# Recognition of a Cytophagales ATPase by a nanobody

A single glutamine, projecting from a helix, gave this site on an ATPase from Cytophagales its character. Its amide can both donate and accept hydrogen bonds, and the starting nanobody surrounded it with side chains from its framework and all three binding loops, the CDRs. The structures and binding outcomes described here were all predicted by computation, and none was measured at the bench.

Target sequence: MENTYPTIVAAVTGIISKNKGVKRSAILVKDNLKELGLDQLDVVDLILAVEKKYHITIPDEVPVETVTDLARFVYTHAAA

Starting nanobody: QVQLVESGGGLVQAGGSLRLSCAASGSISRIFSMGWYRQAPGKQRELVAAIFASGRTDYADSVKGRFTISRDNAKNTVYLQMNSLKPGDTAVYYCNLVIRSRGTADVYWGQGTQVTVSS

Computed backbone of the complex, before any changes:
């Protein structure tokens, strides 16, 4: 599997499910991290896990509010 | 090495207002976020409000529209303006600071300030 947008979405979803205990089906319905029950600390942990997995750096100035925000950033920055 | 000092708590009647302050001092570098959590007796600590380096703010649904988080970057100080207070807002409020470094994040907590809302 390559770093396609759907595979990145699946990976981010998996990290959230594993770390927060949120079911994957709930993440597919709700894209917003706050609505999924992630607080500020959960968001920083998610960002760190994604940075480690894809060997990228996500600047603090990049707003991360949704799974889509994070997946889009990874898609545009990792496969290079 | 990083110290957080909260102030502004106290006793207030329902419908009243309070403003909490949290000043960060010490070796402060790349701030990812600052925020406020609260914990009532017998309950889990919950996020009240956070402000991120990106400018994003998050609020608990129970306080949205009543509380406002703000930050003074020159003073490394975060504020929580609490309006239309309810007895259910009674809790110890903790300041929180997240500093990011290479591949890690350090989380700092204040000692807490009591907010009591009487009916």
């Amino acid at each position: 599997m390559e770093n396609t947008y759907p595979t990145i979405v699946a990976a981010v979803t998996g990290i959230i499910s594993k770390n927060k205990g949120v079911k994957r089906s709930a993440i597919l319905v709700k894209d917003n991290l706050k609505e999924l029950g992630l607080d500020q600390l959960d968001v920083v942990d998610l960002i760190l896990a994604v940075e480690k997995k894809y060997h990228i750096t996500i600047p603090d100035e990049v707003p991360v509010e949704t799974v889509t925000d994070l997946a889009r950033f990874v898609y545009t920055h990792a496969a290079a | 090495q990083v110290q957080l000092v909260e102030s502004g708590g106290g006793l207030v009647q329902a419908g009243g207002s309070l403003r909490l302050s949290c000043a960060a001092s010490g070796s402060i570098s790349r701030i990812f976020s600052m925020g406020w959590y609260r914990q009532a007796p017998g309950k889990q600590r919950e996020l009240v409000a956070a402000i991120f380096a990106s400018g994003r703010t998050d609020y608990a649904d129970s306080v949205k529209g009543r509380f406002t988080i703000s930050r003074d970057n020159a003073k490394n100080t975060v504020y929580l303006q609490m309006n239309s207070l309810k007895p259910g807002d009674t809790a110890v409020y903790y300041c929180n600071l997240v500093i990011r470094s290479r591949g890690t994040a350090d989380v700092y907590w204040g000692q807490g300030t009591q907010v009591t809302v009487s009916s």

Residues are numbered sequentially along each chain, without an antibody numbering scheme. The glutamine, target Gln40, formed hydrogen bonds with binder Ser33, Tyr37 and Asn96 and lay against binder Ala50 and Phe52. Beside it, the target's Leu41, Val44, Ile47 and Leu48 made a hydrophobic strip, while Asp39, Glu51, Asp60, Glu61 and Glu65 formed an acidic rim, with Lys34 at one edge. Each candidate was compared with the working design, the best so far, which was initially the starting nanobody.

## S54G/V98Q

The S54G/V98Q candidate ranked far lower and was dropped. In CDR2, Ser54 had rested against target Glu61 and Pro63, and in CDR3, Val98 had covered target Val44. Glycine loosens a loop, and glutamine would put a polar amide on a hydrophobic surface. No reliable complex emerged, and either mutation could have been responsible.

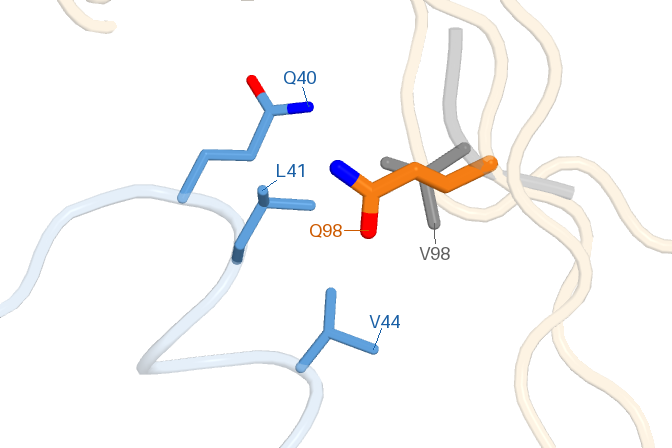
V98Q is shown with the old side chain in gray, the new one in orange, and target Gln40, Leu41 and Val44 in blue. Throughout, dashed lines are the polar contacts of just the one model drawn; the text goes by what most predictions agree on, which may be fewer bonds.

## N96M/A105G

With N96M/A105G, predicted binding was greatly reduced, and the pair was discarded. Methionine cannot reproduce the amide hydrogen bond from binder Asn96 to target Gln40, while Ala105, also in CDR3, had only grazed target Val44 and Leu48. The lost bond seemed the likelier cause, but the binder's placement was uncertain and the mutations were not separated.

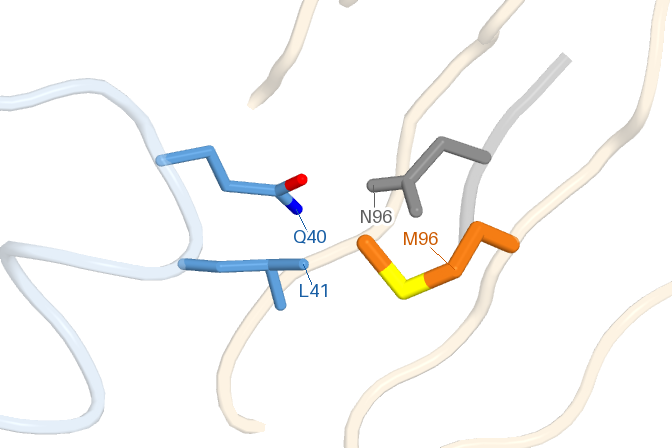
N96M appears beside target Gln40 and Leu41.

## S33P

S33P alone made the nanobody much less likely to bind, by the model, so serine stayed. This CDR1 residue had nestled against target Gln40 and hydrogen-bonded to it. Proline lacks the hydroxyl and constrains the backbone, either of which may explain why no convincing arrangement was found.

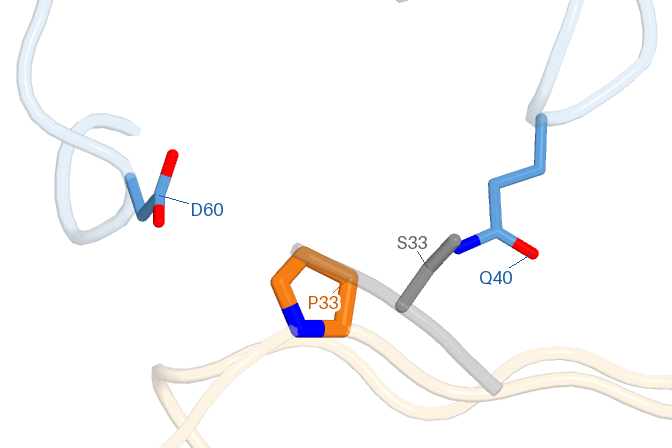
S33P is drawn with target Gln40 and Asp60.

## A50W/V98Y

A50W/V98Y ranked far below the working design and was set aside. Ala50 of CDR2 had fitted against target Gln40, and binder Val98 against target Val44. Large aromatic rings at these close contacts may have held the surfaces apart, although the modelled complex was too uncertain to show it.

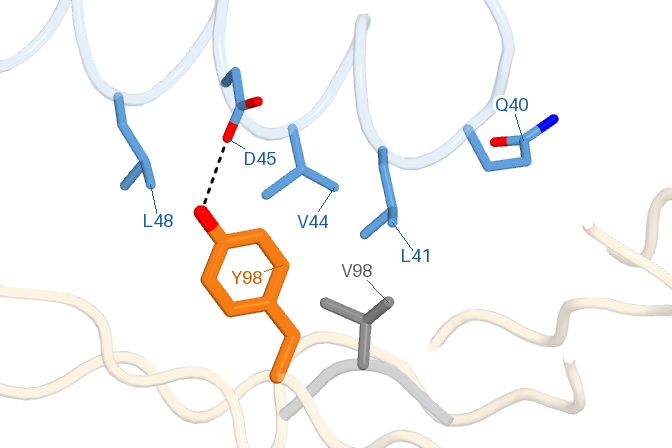
V98Y is shown among target Gln40, Leu41, Val44, Asp45 and Leu48.

## A53P/G103D

Predicted binding fell steeply with A53P/G103D, and neither mutation was kept. Ala53 in CDR2 had leaned on target Asp60, and Gly103 in CDR3 had brushed target Leu48. The candidate had no dependable binding geometry. Proline may have distorted its loop, or aspartate may have been unwelcome near a leucine on an acidic surface.

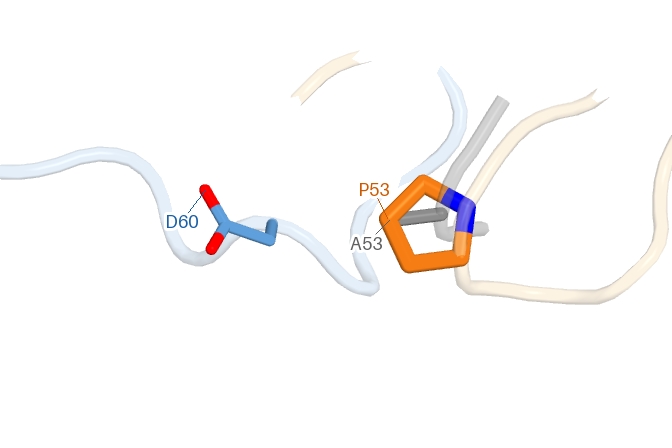
A53P appears next to target Asp60.

## S33I

The S33I candidate was far less likely to bind, by the model, and was not retained. Isoleucine replaced the binder's small hydrogen-bonding partner for target Gln40 with a branched hydrocarbon, and the nanobody could not be placed with confidence. Together with the proline result, this suggested that serine's hydroxyl, its small size or both mattered here.

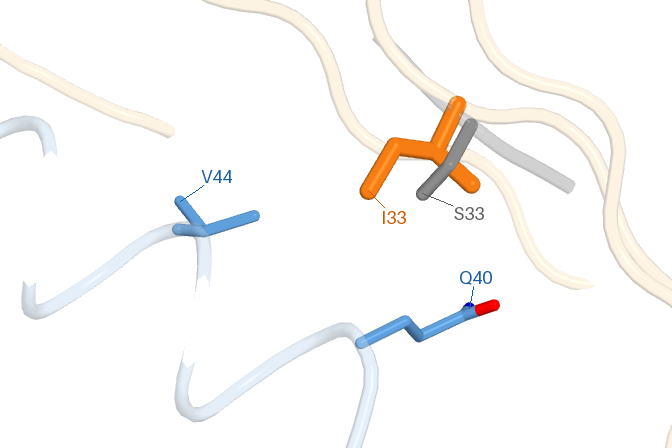
S33I is drawn with target Gln40 and Val44.

## S54R

S54R ranked lower, leaving the working design as it was. Binder Ser54 had touched target Glu61 and Pro63, whereas arginine kept only the Glu61 contact and formed no salt bridge. Binder Phe32 also lost its packing against target Asp60. The added positive charge apparently did not repay a poorer fit, even among acidic residues.

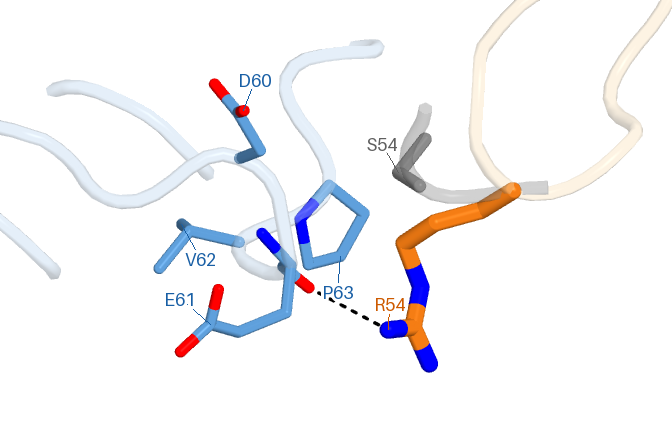
S54R is shown alongside target Asp60, Glu61, Val62 and Pro63.

## I31N/N96A

I31N/N96A sharply reduced predicted binding and went no further. Ile31 in CDR1 had scarcely reached target Asp60, whereas alanine at binder position 96 removed a hydrogen-bonding partner of target Gln40. No trustworthy complex resulted. Suspicion again fell on the loss of Asn96, though an effect of I31N on the loop could not be excluded.

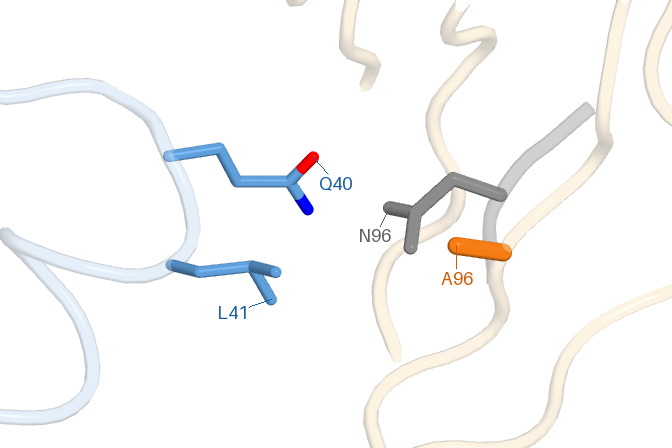
N96A appears with target Gln40 and Leu41.

## A105I

On its own, A105I ranked far lower, and alanine was retained. Binder Ala105 had made only glancing contact with target Val44 and Leu48, yet a larger hydrophobic group gave no well-defined complex. Those faint contacts did not explain so large an effect; the branched side chain may have disturbed the shape of CDR3.

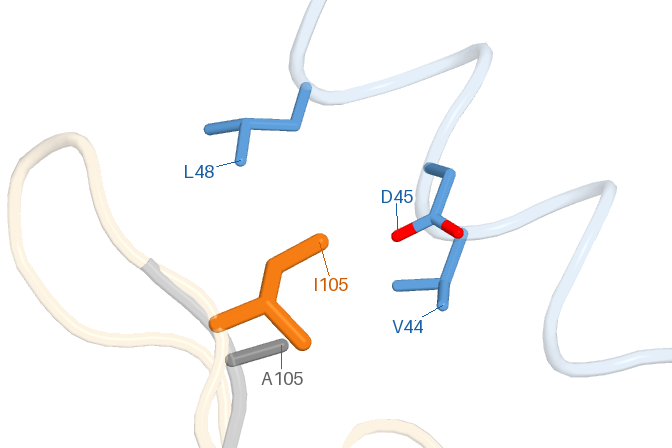
A105I is drawn near target Val44, Asp45 and Leu48.

## R56T/D58N

R56T/D58N improved predicted binding and became the working design. In CDR2, Thr56 still lay against target Glu65, although the arginine's hydrogen bond to the backbone of target Val64 was gone. Binder Asn58 settled against target Lys34, which the aspartate had hardly touched. Neutral polar residues may have fitted this edge better than charged ones, which are costly to strip of water, but neither mutation could be credited alone.

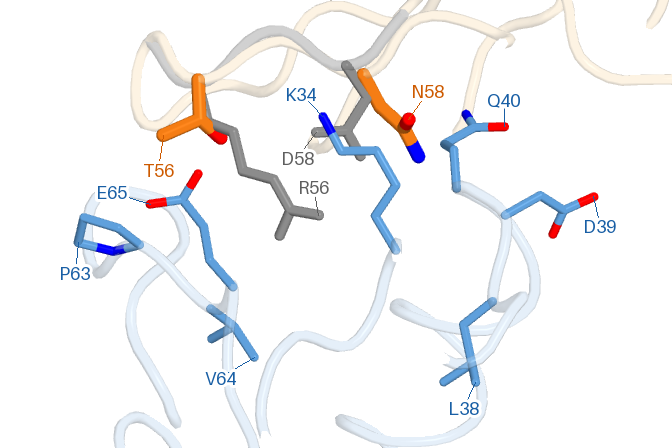
R56T/D58N is shown with target residues including Lys34, Val64 and Glu65.

## A50Q/A105I

Against the new working design, A50Q/A105I ranked far lower and was rejected. Glutamine added bulk where binder Ala50 had met target Gln40, isoleucine did so near target Val44 and Leu48, and the binding mode was left unresolved. Because A105I had already fared badly alone, little could be concluded about A50Q.

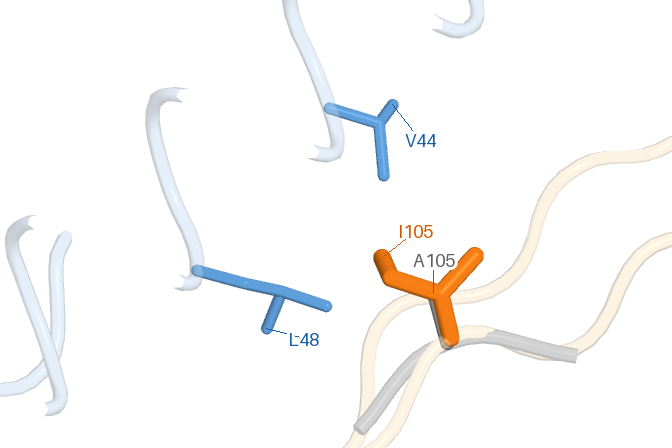
A105I appears beside target Val44 and Leu48.

## T56V/N96W

The model rated T56V/N96W much less likely to bind, and the working design stood. Valine kept roughly the shape of binder Thr56, the neighbour of target Glu65, but tryptophan put a bulky ring in place of the amide bonded to target Gln40. No credible complex was obtained. Every replacement of Asn96 had accompanied a large loss, though always with a second mutation.

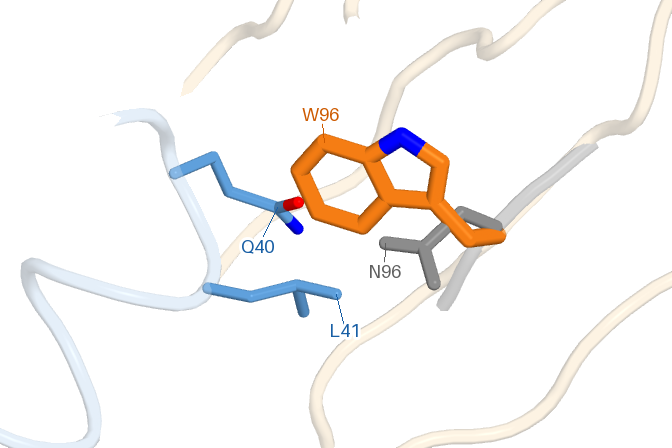
N96W, laid onto the earlier design's pose, is shown with target Gln40 and Leu41.

## I31V/N58K

Predicted binding was reduced by I31V/N58K, which was not carried forward. Binder Val31 skimmed target Asp60 just as isoleucine had. Binder Lys58, however, gave up the asparagine's packing against target Lys34 for marginal contacts with Lys34, Leu38 and Asp39. Repulsion between the lysines was a plausible cause, though the pairing left it unproven.

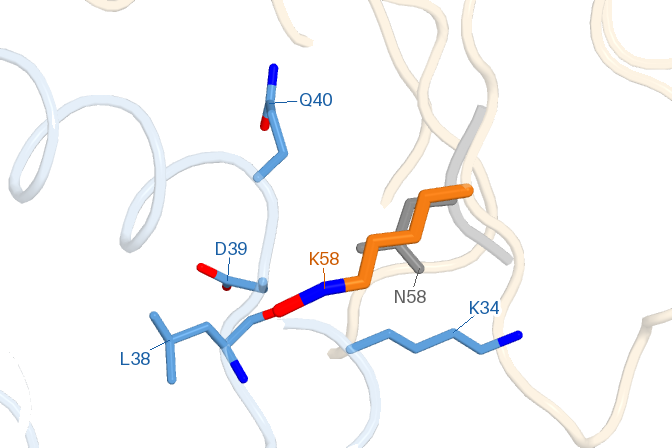
N58K is drawn with target Lys34, Leu38, Asp39 and Gln40.

## R100K

The R100K candidate ranked higher and took over as the working design. In CDR3, lysine preserved the arginine's salt bridges to target Glu51 and Asp60 and its hydrogen bond to the backbone of target Ile58. It also gained packing against target Ile47 and Leu48, while binder Tyr37 lost its hydrogen bond to target Asp39. The slimmer side chain probably lay better along the hydrophobic strip while delivering the same charge.

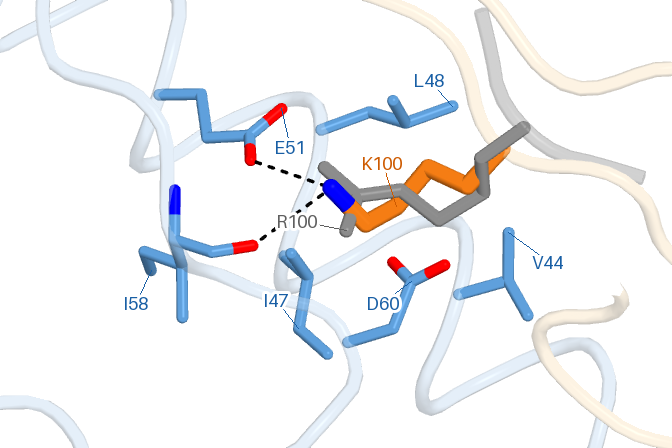
R100K is shown among target Val44, Ile47, Leu48, Glu51, Ile58 and Asp60.

## V107M

V107M greatly reduced predicted binding, so valine remained. Both side chains at this CDR3 position rested on target Leu41, and the backbone of binder Gly103 even gained a hydrogen bond to target Glu51. The contacts did not account for the loss.

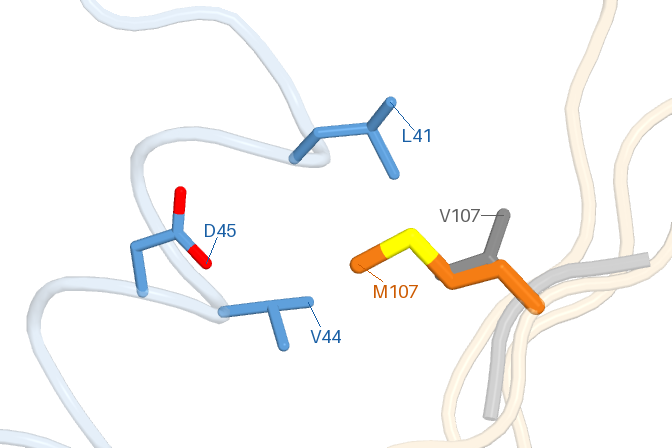
V107M appears with target Leu41, Val44 and Asp45.

## R102S

R102S left predicted binding essentially unchanged and was not adopted. Arg102 in CDR3 had only just reached target Thr57, and serine made no consistent contact with the target, which suggested that this position contributed little.

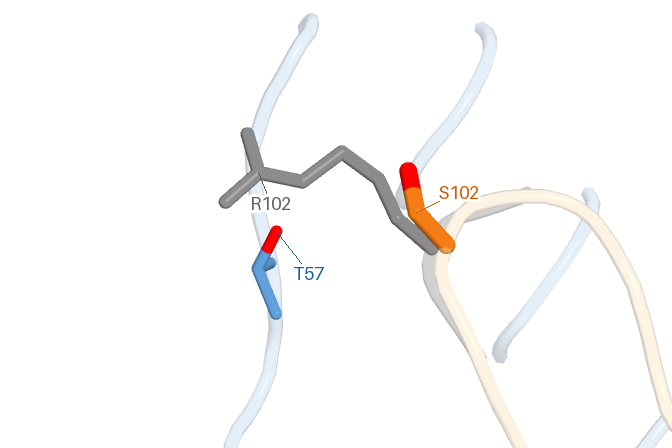
R102S is drawn near target Thr57.

## The R56T/D58N/R100K design

The best design overall carried R56T/D58N/R100K and ranked far higher than the starting nanobody. Its interface was predicted with moderate confidence, and not every difference looked favorable. The starting salt bridges from binder Arg30 to target Asp60 and from binder Asp61 to target Lys34 were absent, and binder Lys64 sat close to the like charge of target Lys34.

Final sequence: QVQLVESGGGLVQAGGSLRLSCAASGSISRIFSMGWYRQAPGKQRELVAAIFASGTTNYADSVKGRFTISRDNAKNTVYLQMNSLKPGDTAVYYCNLVIKSRGTADVYWGQGTQVTVSS

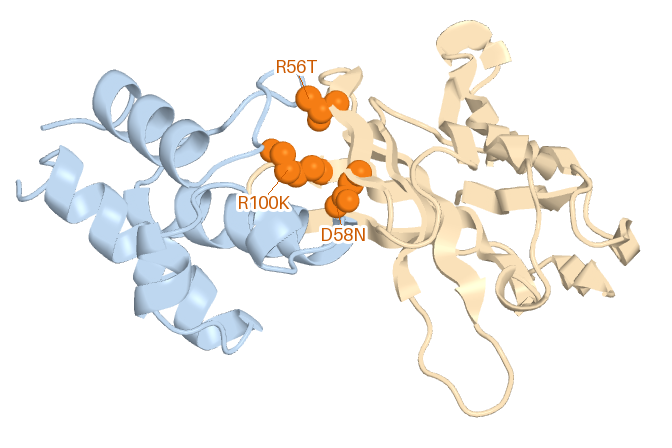
The whole final complex is shown with the target in pale blue, the binder in pale orange, and the side chains that differ from the start as orange spheres.

## What the site asked of a binder

The predictions favored a close, polar enclosure for target Gln40, with hydrogen bonds from binder Ser33, Tyr37 and Asn96 and packing from Ala50 and Phe52. Along the target's hydrophobic strip, they favored compact binder residues at Val98, Ala105 and Val107, accompanied by Phe32 and Trp109, which were never varied. Lysine was preferred to arginine at binder position 100, where it combined salt bridges with hydrophobic contact. In CDR2, the preference was for modest, neutral polar side chains: Ser54 and the pair Thr56 and Asn58.

The clearest changes to avoid, by the model, were proline or isoleucine at binder position 33, isoleucine at 105, methionine at 107 and, less severely, arginine at 54. Paired mutations gave less certain warnings against replacing Asn96, enlarging Ala50 or Val98, or placing lysine at 58. Although the site was acidic, added positive charge alone did not improve predicted binding; it appeared to help where the side chain carrying it also fitted the surface.